Design review of a nanobody against Methylobacterium deoxycytidylate deaminase

The surface this nanobody covers is a patch of helix and loop toward the C-terminal end of deoxycytidylate deaminase from Methylobacterium, shown here as a chain that may be one domain of the protein. All structures are computed, and every effect on binding is an estimate drawn from them that no experiment has tested.

Target sequence: MTYSQKWDLRFLEMADMVAGWSKDPSSKVGAVLVRPDRTLASVGFNGFPRGLNDAAELYADRDYKIATVRHAEENAIGFAKDQSLEGHTLYVSGLPPCCSCASEIIQSGIARVVARHNMVPVRWVRNMSWAIDNMLAKGIVVDTYDGHTGTWHEITRPADLWLEAVEGSDPAAQACACAA

Starting nanobody: QVQLQESGGGTVQPGGSLKLSCSAAPERSFITLYWGWFRQAPGQEREFVAGISWFLGNTYYADSVKGRFTISRDNAMNAVYLQMNSVKAEDTAVYYCAAFVEIRTDGEPGVFVYWGQGTQVTVSS

Structure prediction before any mutation:
């Protein structure tokens, strides 16, 4: 199947809409899982498992939230009813997946991840570097869209994520503002 | 603070070989995440050449150097190497190594990219 930037943008925008359904006040992420024929397999957004208490004060407790919340990617994969996810594309409304989600993506047989190109918080740089490294080692295609410039990027090495995010940095400059 | 020292640059004939080295001074306060080699010819933008993920050891190459250049590492020496074979005139450039490192401080860890000062490689007959 040949990729279509028009359809990629449409599904990425759908992931943005799904992200709006999240009850997490500080981080809203949506994910859309799409079959090779561009039919919709599932959607997911970050949140506590279905049926659990989702009161705002529980989301405000950082330790409980981090321990309990499922990522949008995890939910999209977990809600899919397809017998096989081979060849599927996962669209994520935010940054590329964390290492834990990347492991699940690898194990599922998903062929491609489409996410957004943006600055990565310093606390996530190591984790996301591992995630990218693992996905690329397994032949997963990783593409990102920069909404500010309207450009698409194929991530072919971990440095593509970071060096492009800090492109234009003077060697004497800080790696990124979030490192402060 | 991380200091990178490149060595091994010089003049080489077309078709020849050259090995670049990049090492960090002994520092106990940093964890290397990724090292890479970049190059910049006069009037050109800096471009990626080769990279290696430190923990996993996976290697990456620009299309222009695949099959000719090999990146490798020595964890014990805290060093990375670029073996340049079958060099061409277009390989003439200043070669920079760069390291993405995590530096732990009180509180939250910091992640920085550091560059070497560069080493000249000139391919000429």

Numbering runs sequentially along each chain and follows no antibody scheme. At the start, the binder's CDR1 lies against target R126, P158 and A159, its CDR2 gathers around target D133, and its CDR3 reaches target V122, V125, R126 and W162. Each trial makes its replacements in the incumbent, the best design up to that point, and is judged against it.

For binding to the target, S53D is predicted to be very harmful. Binder S53, in CDR2, hydrogen bonds to target D133, whereas the variant cannot be placed on the target with confidence. The likely cause is that aspartate trades a hydroxyl donor for a negative charge beside another carboxylate. The serine stays.

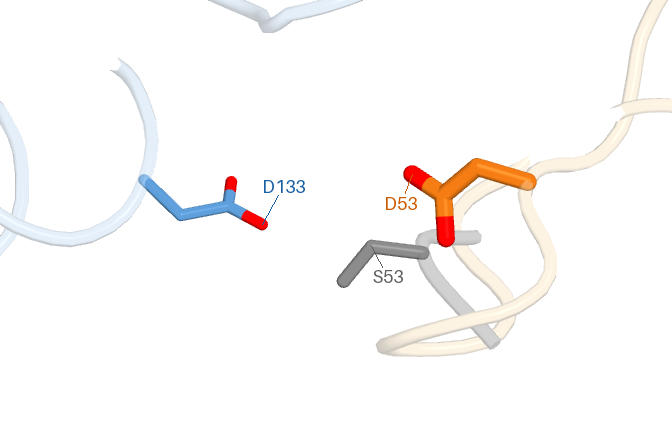
S53D beside target D133, with the old side chain gray, the new one orange and the target blue, as in all close-ups. The close-ups each come from a single predicted structure, whose polar contacts are dashed; the discussion ignores those that don't recur across predictions.

The binder with L33I/Y34F/F100L/V113P roughly matches the incumbent in predicted binding. In CDR1, I33 keeps the contact with target R126, and F34 adds target R157 to P158 and A159. In CDR3, L100 still rests on target W162, while P113 finds target V166 and A175 where valine had no steady partner. The binder settles differently, and its E102 also packs against target R126. These largely nonpolar exchanges seem tolerated as a set, but none is kept.

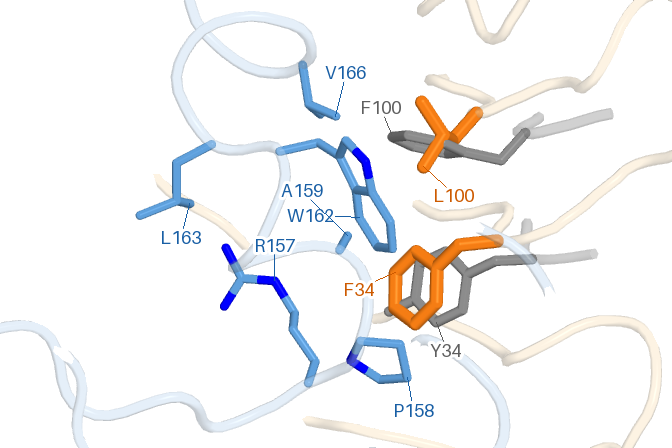
Y34F and F100L with target R157, P158, A159, W162, L163 and V166.

When introduced into this binder, Y60E severely impairs predicted binding. Binder Y60, in CDR2, hydrogen bonds to target D133 and lays its ring against L136, R157 and P158. No reliable complex emerges with glutamate, which probably fails on both fronts, removing the ring and bringing a like charge toward D133. The tyrosine is retained.

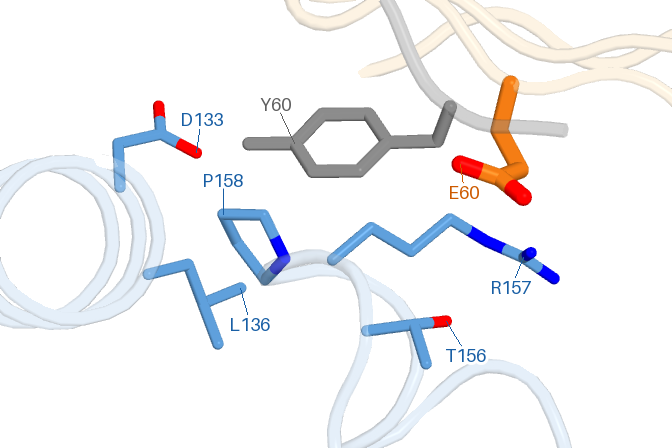
Y60E with target D133, L136, T156, R157 and P158.

Introduce F55I/N58G/Y60F/V113Y and what you get is a steep decline in predicted binding. In the incumbent, binder N58 and Y60 both hydrogen bond to target D133, F55 grazes target W130, and V113 has no steady partner. The variant's placement is uncertain. Neither glycine nor phenylalanine can supply a side-chain hydrogen bond, so stripping D133 of partners is a plausible cause, though no single replacement can be blamed. The set is dropped.

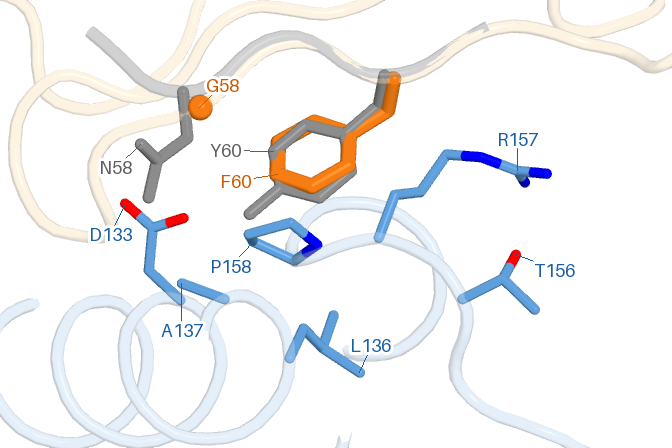
Y60F and N58G, laid onto the earlier design's pose, with target D133, L136, A137, T156, R157 and P158.

For binding to the target, N58R is computed to be about neutral. Binder N58 touches target D133 and hydrogen bonds to it. With the binder repositioned, the longer arginine instead bonds to the backbone of target L136 and leans on A137. Despite its charge it forms no salt bridge with D133, and one set of contacts appears simply to replace another. The incumbent keeps N58.

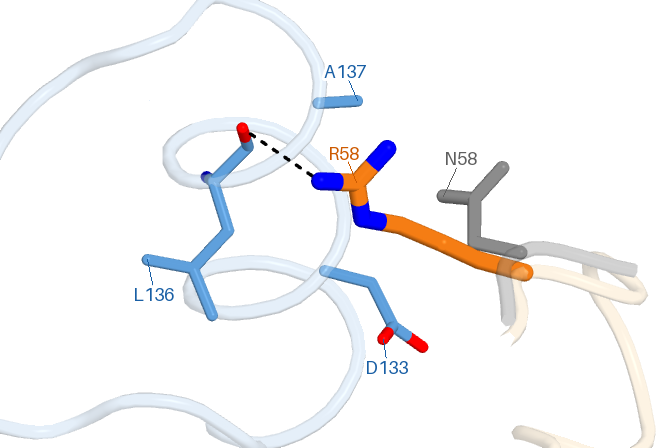
N58R with target D133, L136 and A137.

The binder with T105R is predicted to outbind the incumbent. Neither side chain at this CDR3 position contacts the target steadily, so direct contacts do not explain the gain. The binder does move: its I31 meets target R126, its F55 settles against target W130, and its R46 forms a salt bridge with target D170, while the bridge from binder E102 to target R126 disappears. The effect may come through loop shape or overall charge. T105R is carried forward.

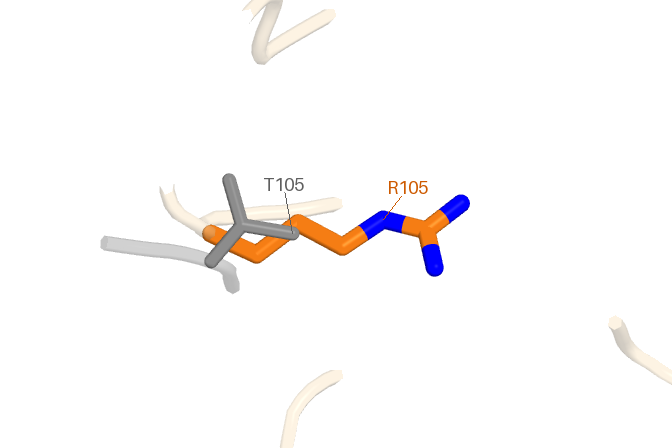
T105R, with the old binder laid onto the new pose and no target residue close enough to draw.

When introduced into this binder, F100W/F112Y improves predicted binding. Both positions are in CDR3. F100 lies against target A159, W162 and A165, and the tryptophan keeps A159 and W162. Y112 touches target V166 just as the phenylalanine does. The binder loses the bridge from R46 to target D170, along with contacts from W115 to target S169 and D170. A broader ring may fit better against W162, but the contacts show no clear reason for the gain, and the replacements are not tested apart. Both enter the incumbent.

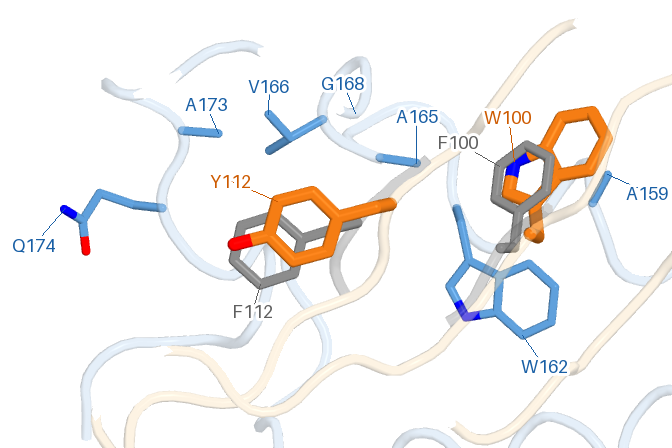
F100W and F112Y with target A159, W162, A165, V166, G168, A173 and Q174.

Introduce L56H/V113K and the model gives a sharp decline in binding. In the incumbent, CDR2 residue L56 rests against target D133. CDR3 residue V113 by now touches target A165 and E167 and makes backbone-to-backbone hydrogen bonds with V166 and G168. The variant has no dependable binding geometry. Valine favors an extended backbone, so lysine may unsettle this pairing despite the acidic E167 nearby, although the histidine could equally be responsible. Neither is kept.

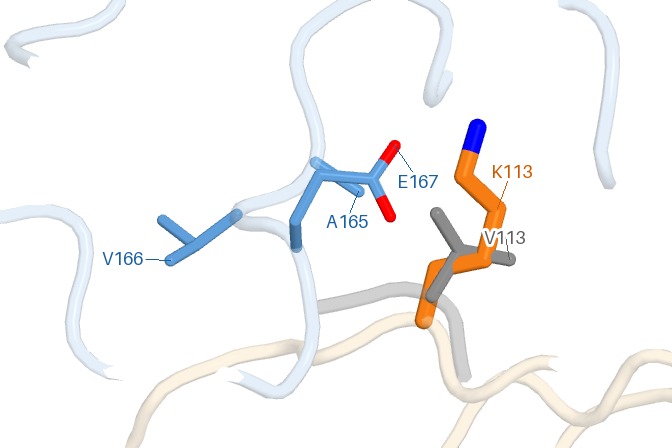
V113K with target A165, V166 and E167.

For binding to the target, W100F/V113T is predicted to be harmful. The restored F100 touches target V125 and W162 in place of A159 and W162. T113 meets only W162, without valine's backbone bonds to the target loop. As the binder moves, its V111 loses a backbone bond to target V166, and both L33 and V111 leave W162. A new hydrogen bond from binder Y112 to target E167 and the return of the E102 salt bridge apparently do not compensate. The incumbent stands.

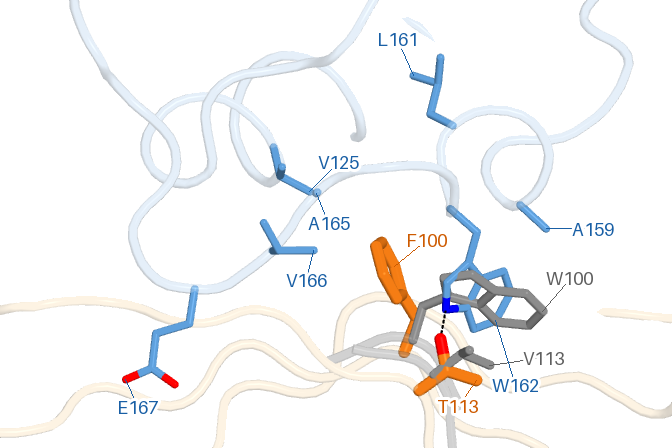
W100F and V113T with target V125, A159, L161, W162, A165, V166 and E167.

The binder with L56R/Y60H/G110K/V111M falls far short of the incumbent in predicted binding. The replacements disturb both sides of the interface. Binder L56 and Y60 contact target D133, while G110 skims target A175 and V111 lies against V125 and W162, its backbone bonded to V166. With no credible complex for the variant, the cause cannot be singled out, but offering positive charge near D133 does not rescue this combination. It is discarded.

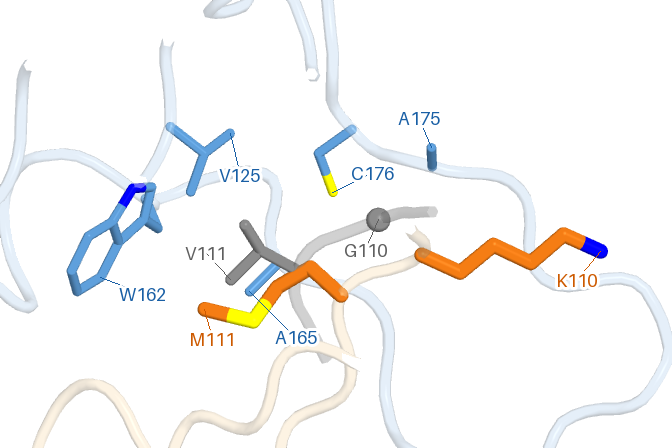
V111M and G110K, laid onto the earlier design's pose, with target V125, W162, A165, A175 and C176.

When introduced into this binder, L56N/N58Y/Y112A/Y114R greatly impairs modeled binding. Binder L56 and N58 sit against target D133, and Y112 and Y114 cover target V166 and G168. The variant's position on the target is unresolved. Removing the aromatic rings from the target loop while rearranging the groups around D133 could hurt at either site, and none of these replacements survives.

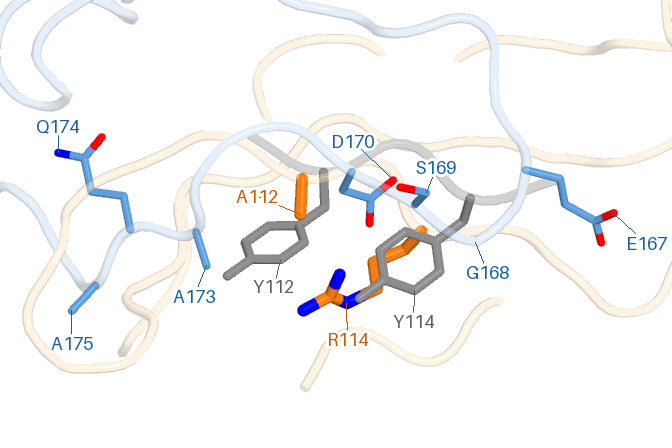
Y112A and Y114R with target E167, G168, S169, D170, A173, Q174 and A175.

Introduce L56G and what you get is a decline in predicted binding. Leucine packs against target D133, which glycine hardly reaches. Farther away, binder L33 and V111 lose target W162 and V111 loses its backbone bond to V166, while the E102 salt bridge to R126 returns. Because this replacement stands alone, it suggests that leucine's bulk helps seat the whole binder, or that glycine leaves CDR2 too flexible. L56 remains.

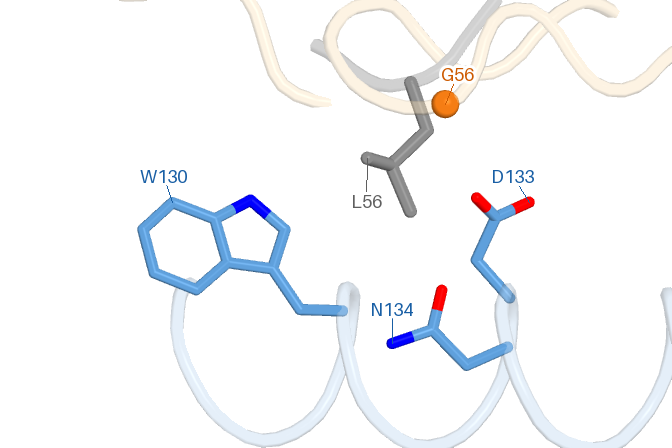
L56G with target W130, D133 and N134.

For binding to the target, Y34W/G110F is expected to be harmful. Binder W34 keeps tyrosine's contacts with target R157, P158 and A159 and extends to W162. F110 only brushes target V122, much as glycine brushes A175. Binder I31 loses target R126, and E102 again bridges to it. The added bulk may hold the surfaces slightly out of register, though the contacts do not reveal which ring is at fault. Both are left behind.

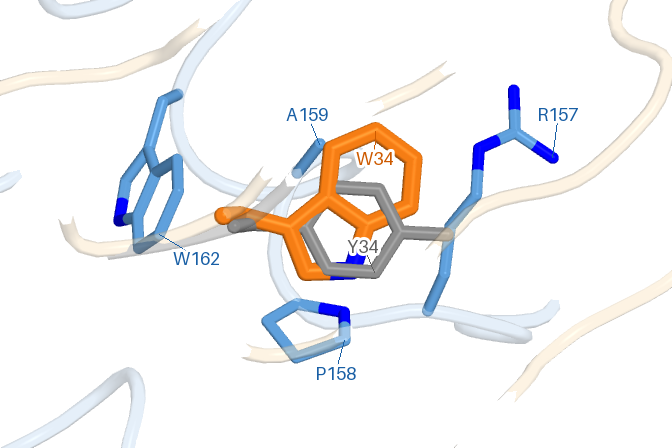
Y34W with target R157, P158, A159 and W162.

The binder with S29T/W100F/R105G/Y112F underperforms the incumbent in the prediction. This set undoes the aromatic replacements and removes R105. Positions 29 and 105 have no steady target contact before or after. F100 meets target A159 and L163 but leaves W162, and F112 keeps only a faint contact with V166. Binder V111 and V113 lose their backbone bonds to V166, and Y114 leaves G168. This loosening of CDR3 probably outweighs the contacts gained by Y60 with target T156 and by E102 with R126. The incumbent is unchanged.

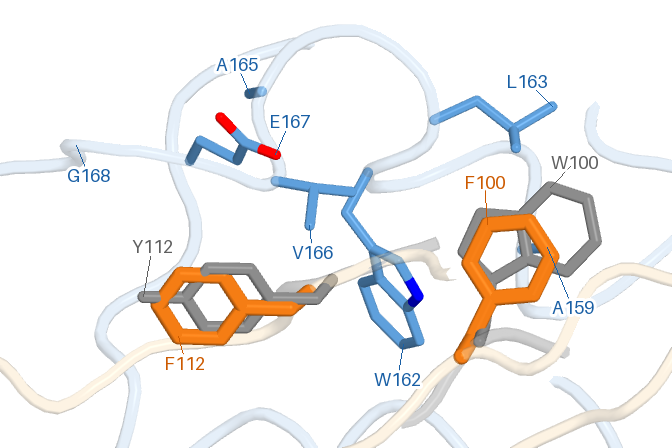
Y112F and W100F with target A159, W162, L163, A165, V166, E167 and G168.

When introduced into this binder, Y34F/N58Q/E102I/G110A greatly improves predicted binding. F34 retains target R157, P158 and A159 and adds W162. Q58 hydrogen bonds to the backbone of target D133 and reaches A137. I102 packs against target V122 and R126, which glutamate only grazes in the incumbent, and A110 lightly touches V122 and V166. Elsewhere, binder L56 gains target W130, Y60 gains T156 and V111 gains A165. Closer nonpolar packing is a reasonable explanation, but the credit belongs to the set, particularly since Y34F also appears in an earlier neutral combination. All are carried forward.

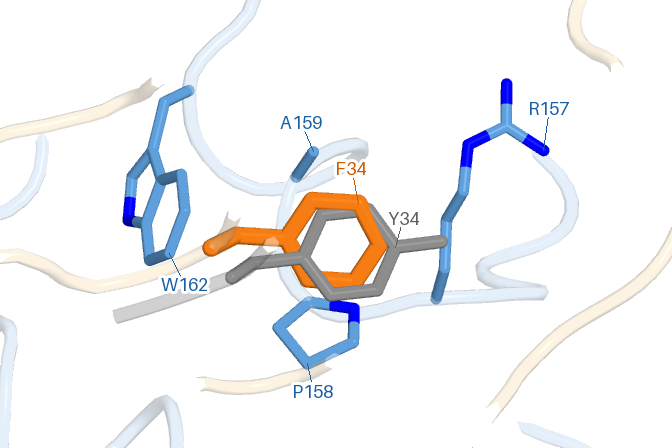
Y34F with target R157, P158, A159 and W162.

Introduce F34Y/Q58R/I102E/V113T and the prediction is a large decline in binding. Y34 gives up target W162, R58 moves from D133 to the L136 backbone, and E102 trades packing against V122 and R126 for the salt bridge. T113 leaves the target loop and just reaches Q174. In the altered placement, binder V111 and Y112 lose their hold on target V166, and L33 loses V125. Since arginine at 58 is neutral in the starting design, suspicion falls more on the lost packing and backbone pairing. The set is rejected.

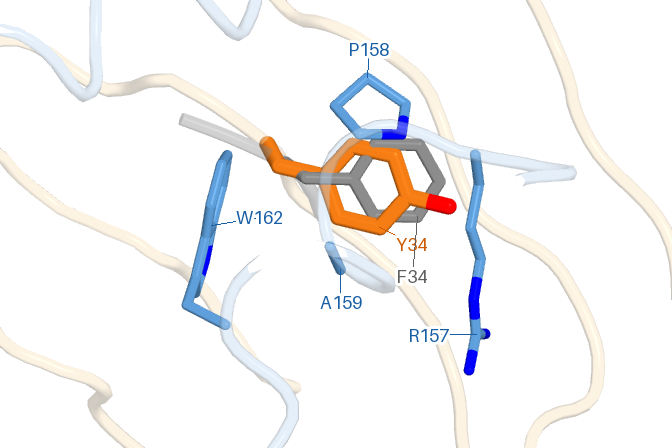
F34Y with target R157, P158, A159 and W162.

For binding to the target, L56H/A110V is predicted to be strongly harmful. Histidine touches target W130 and D133 just as leucine does. V110 rests more firmly on target V166 but no longer brushes V122, and its neighbor V111 loses target A165. These small differences hardly explain so large a drop. A polar ring may suit W130 poorly, or a branched side chain may crowd CDR3. Neither replacement is adopted.

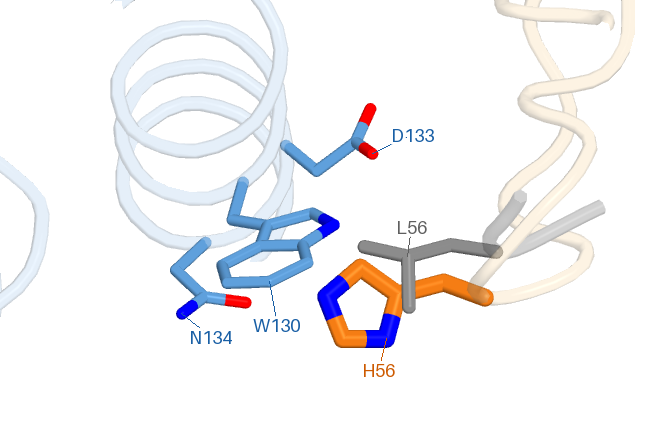
L56H with target W130, D133 and N134.

The binder with L33Y/I102P is computed to underperform the incumbent by a wide margin. Y33 keeps target V125 and W162 and adds R126 and S129. P102, however, loses R126 and scarcely reaches V122, while binder Q58 loses target A137. Proline may distort CDR3 as well as removing isoleucine's packing, and the tyrosine may be too large despite its extra contacts. The incumbent holds.

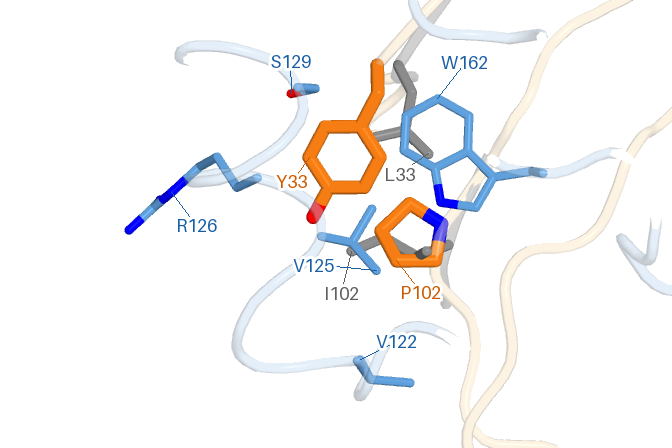
L33Y and I102P with target V122, V125, R126, S129 and W162.

The best design overall carries Y34F/N58Q/F100W/E102I/T105R/G110A/F112Y. It is predicted to bind far better than the starting nanobody, with a confidently modeled interface.

Final nanobody: QVQLQESGGGTVQPGGSLKLSCSAAPERSFITLFWGWFRQAPGQEREFVAGISWFLGQTYYADSVKGRFTISRDNAMNAVYLQMNSVKAEDTAVYYCAAWVIIRRDGEPAVYVYWGQGTQVTVSS

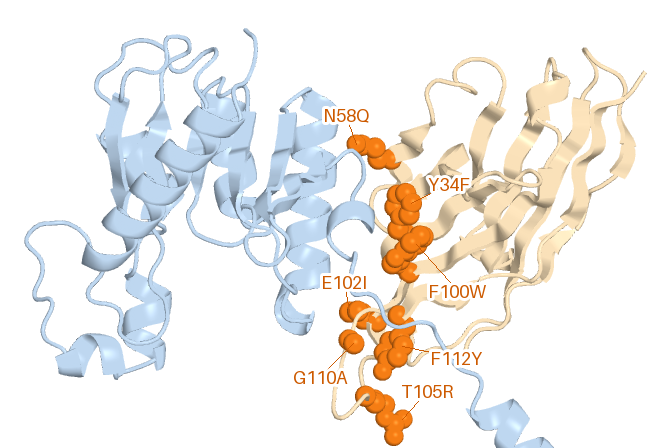
The whole final complex, with the target pale blue, the binder pale orange and the side chains that differ from the start as orange spheres.

The predictions favor a binder that surrounds target D133 with neutral hydrogen bond donors, here S53, Q58 and Y60, with the Y60 ring also covering target L136 and T156 through P158. An acid at binder position 53 or 60 is the clearest thing to avoid. Beside these, binder F55 and L56 cover target W130. Every design that replaces L56 fares worse, although only glycine is tested alone.

Around target W162, V122 and V125, the models favor nonpolar side chains: binder L33, F34, W100, I102 and V111. The evidence here comes from combinations, but it argues against simply adding bulk at 33, 34 or 110. It also gives little reason to pursue the salt bridge from binder E102 to target R126, which repeatedly returns in designs predicted to be weaker.

Along the target loop from A165 to G168, the predictions favor backbone pairing by binder V111 and V113, supported by tyrosines at 112 and 114 and a hydrogen bond from framework W115 to target E167. Losing that pairing accompanies several declines, so polar replacements at 113 deserve caution. Binder R105 is worth keeping for its predicted benefit, even though no direct contact accounts for it.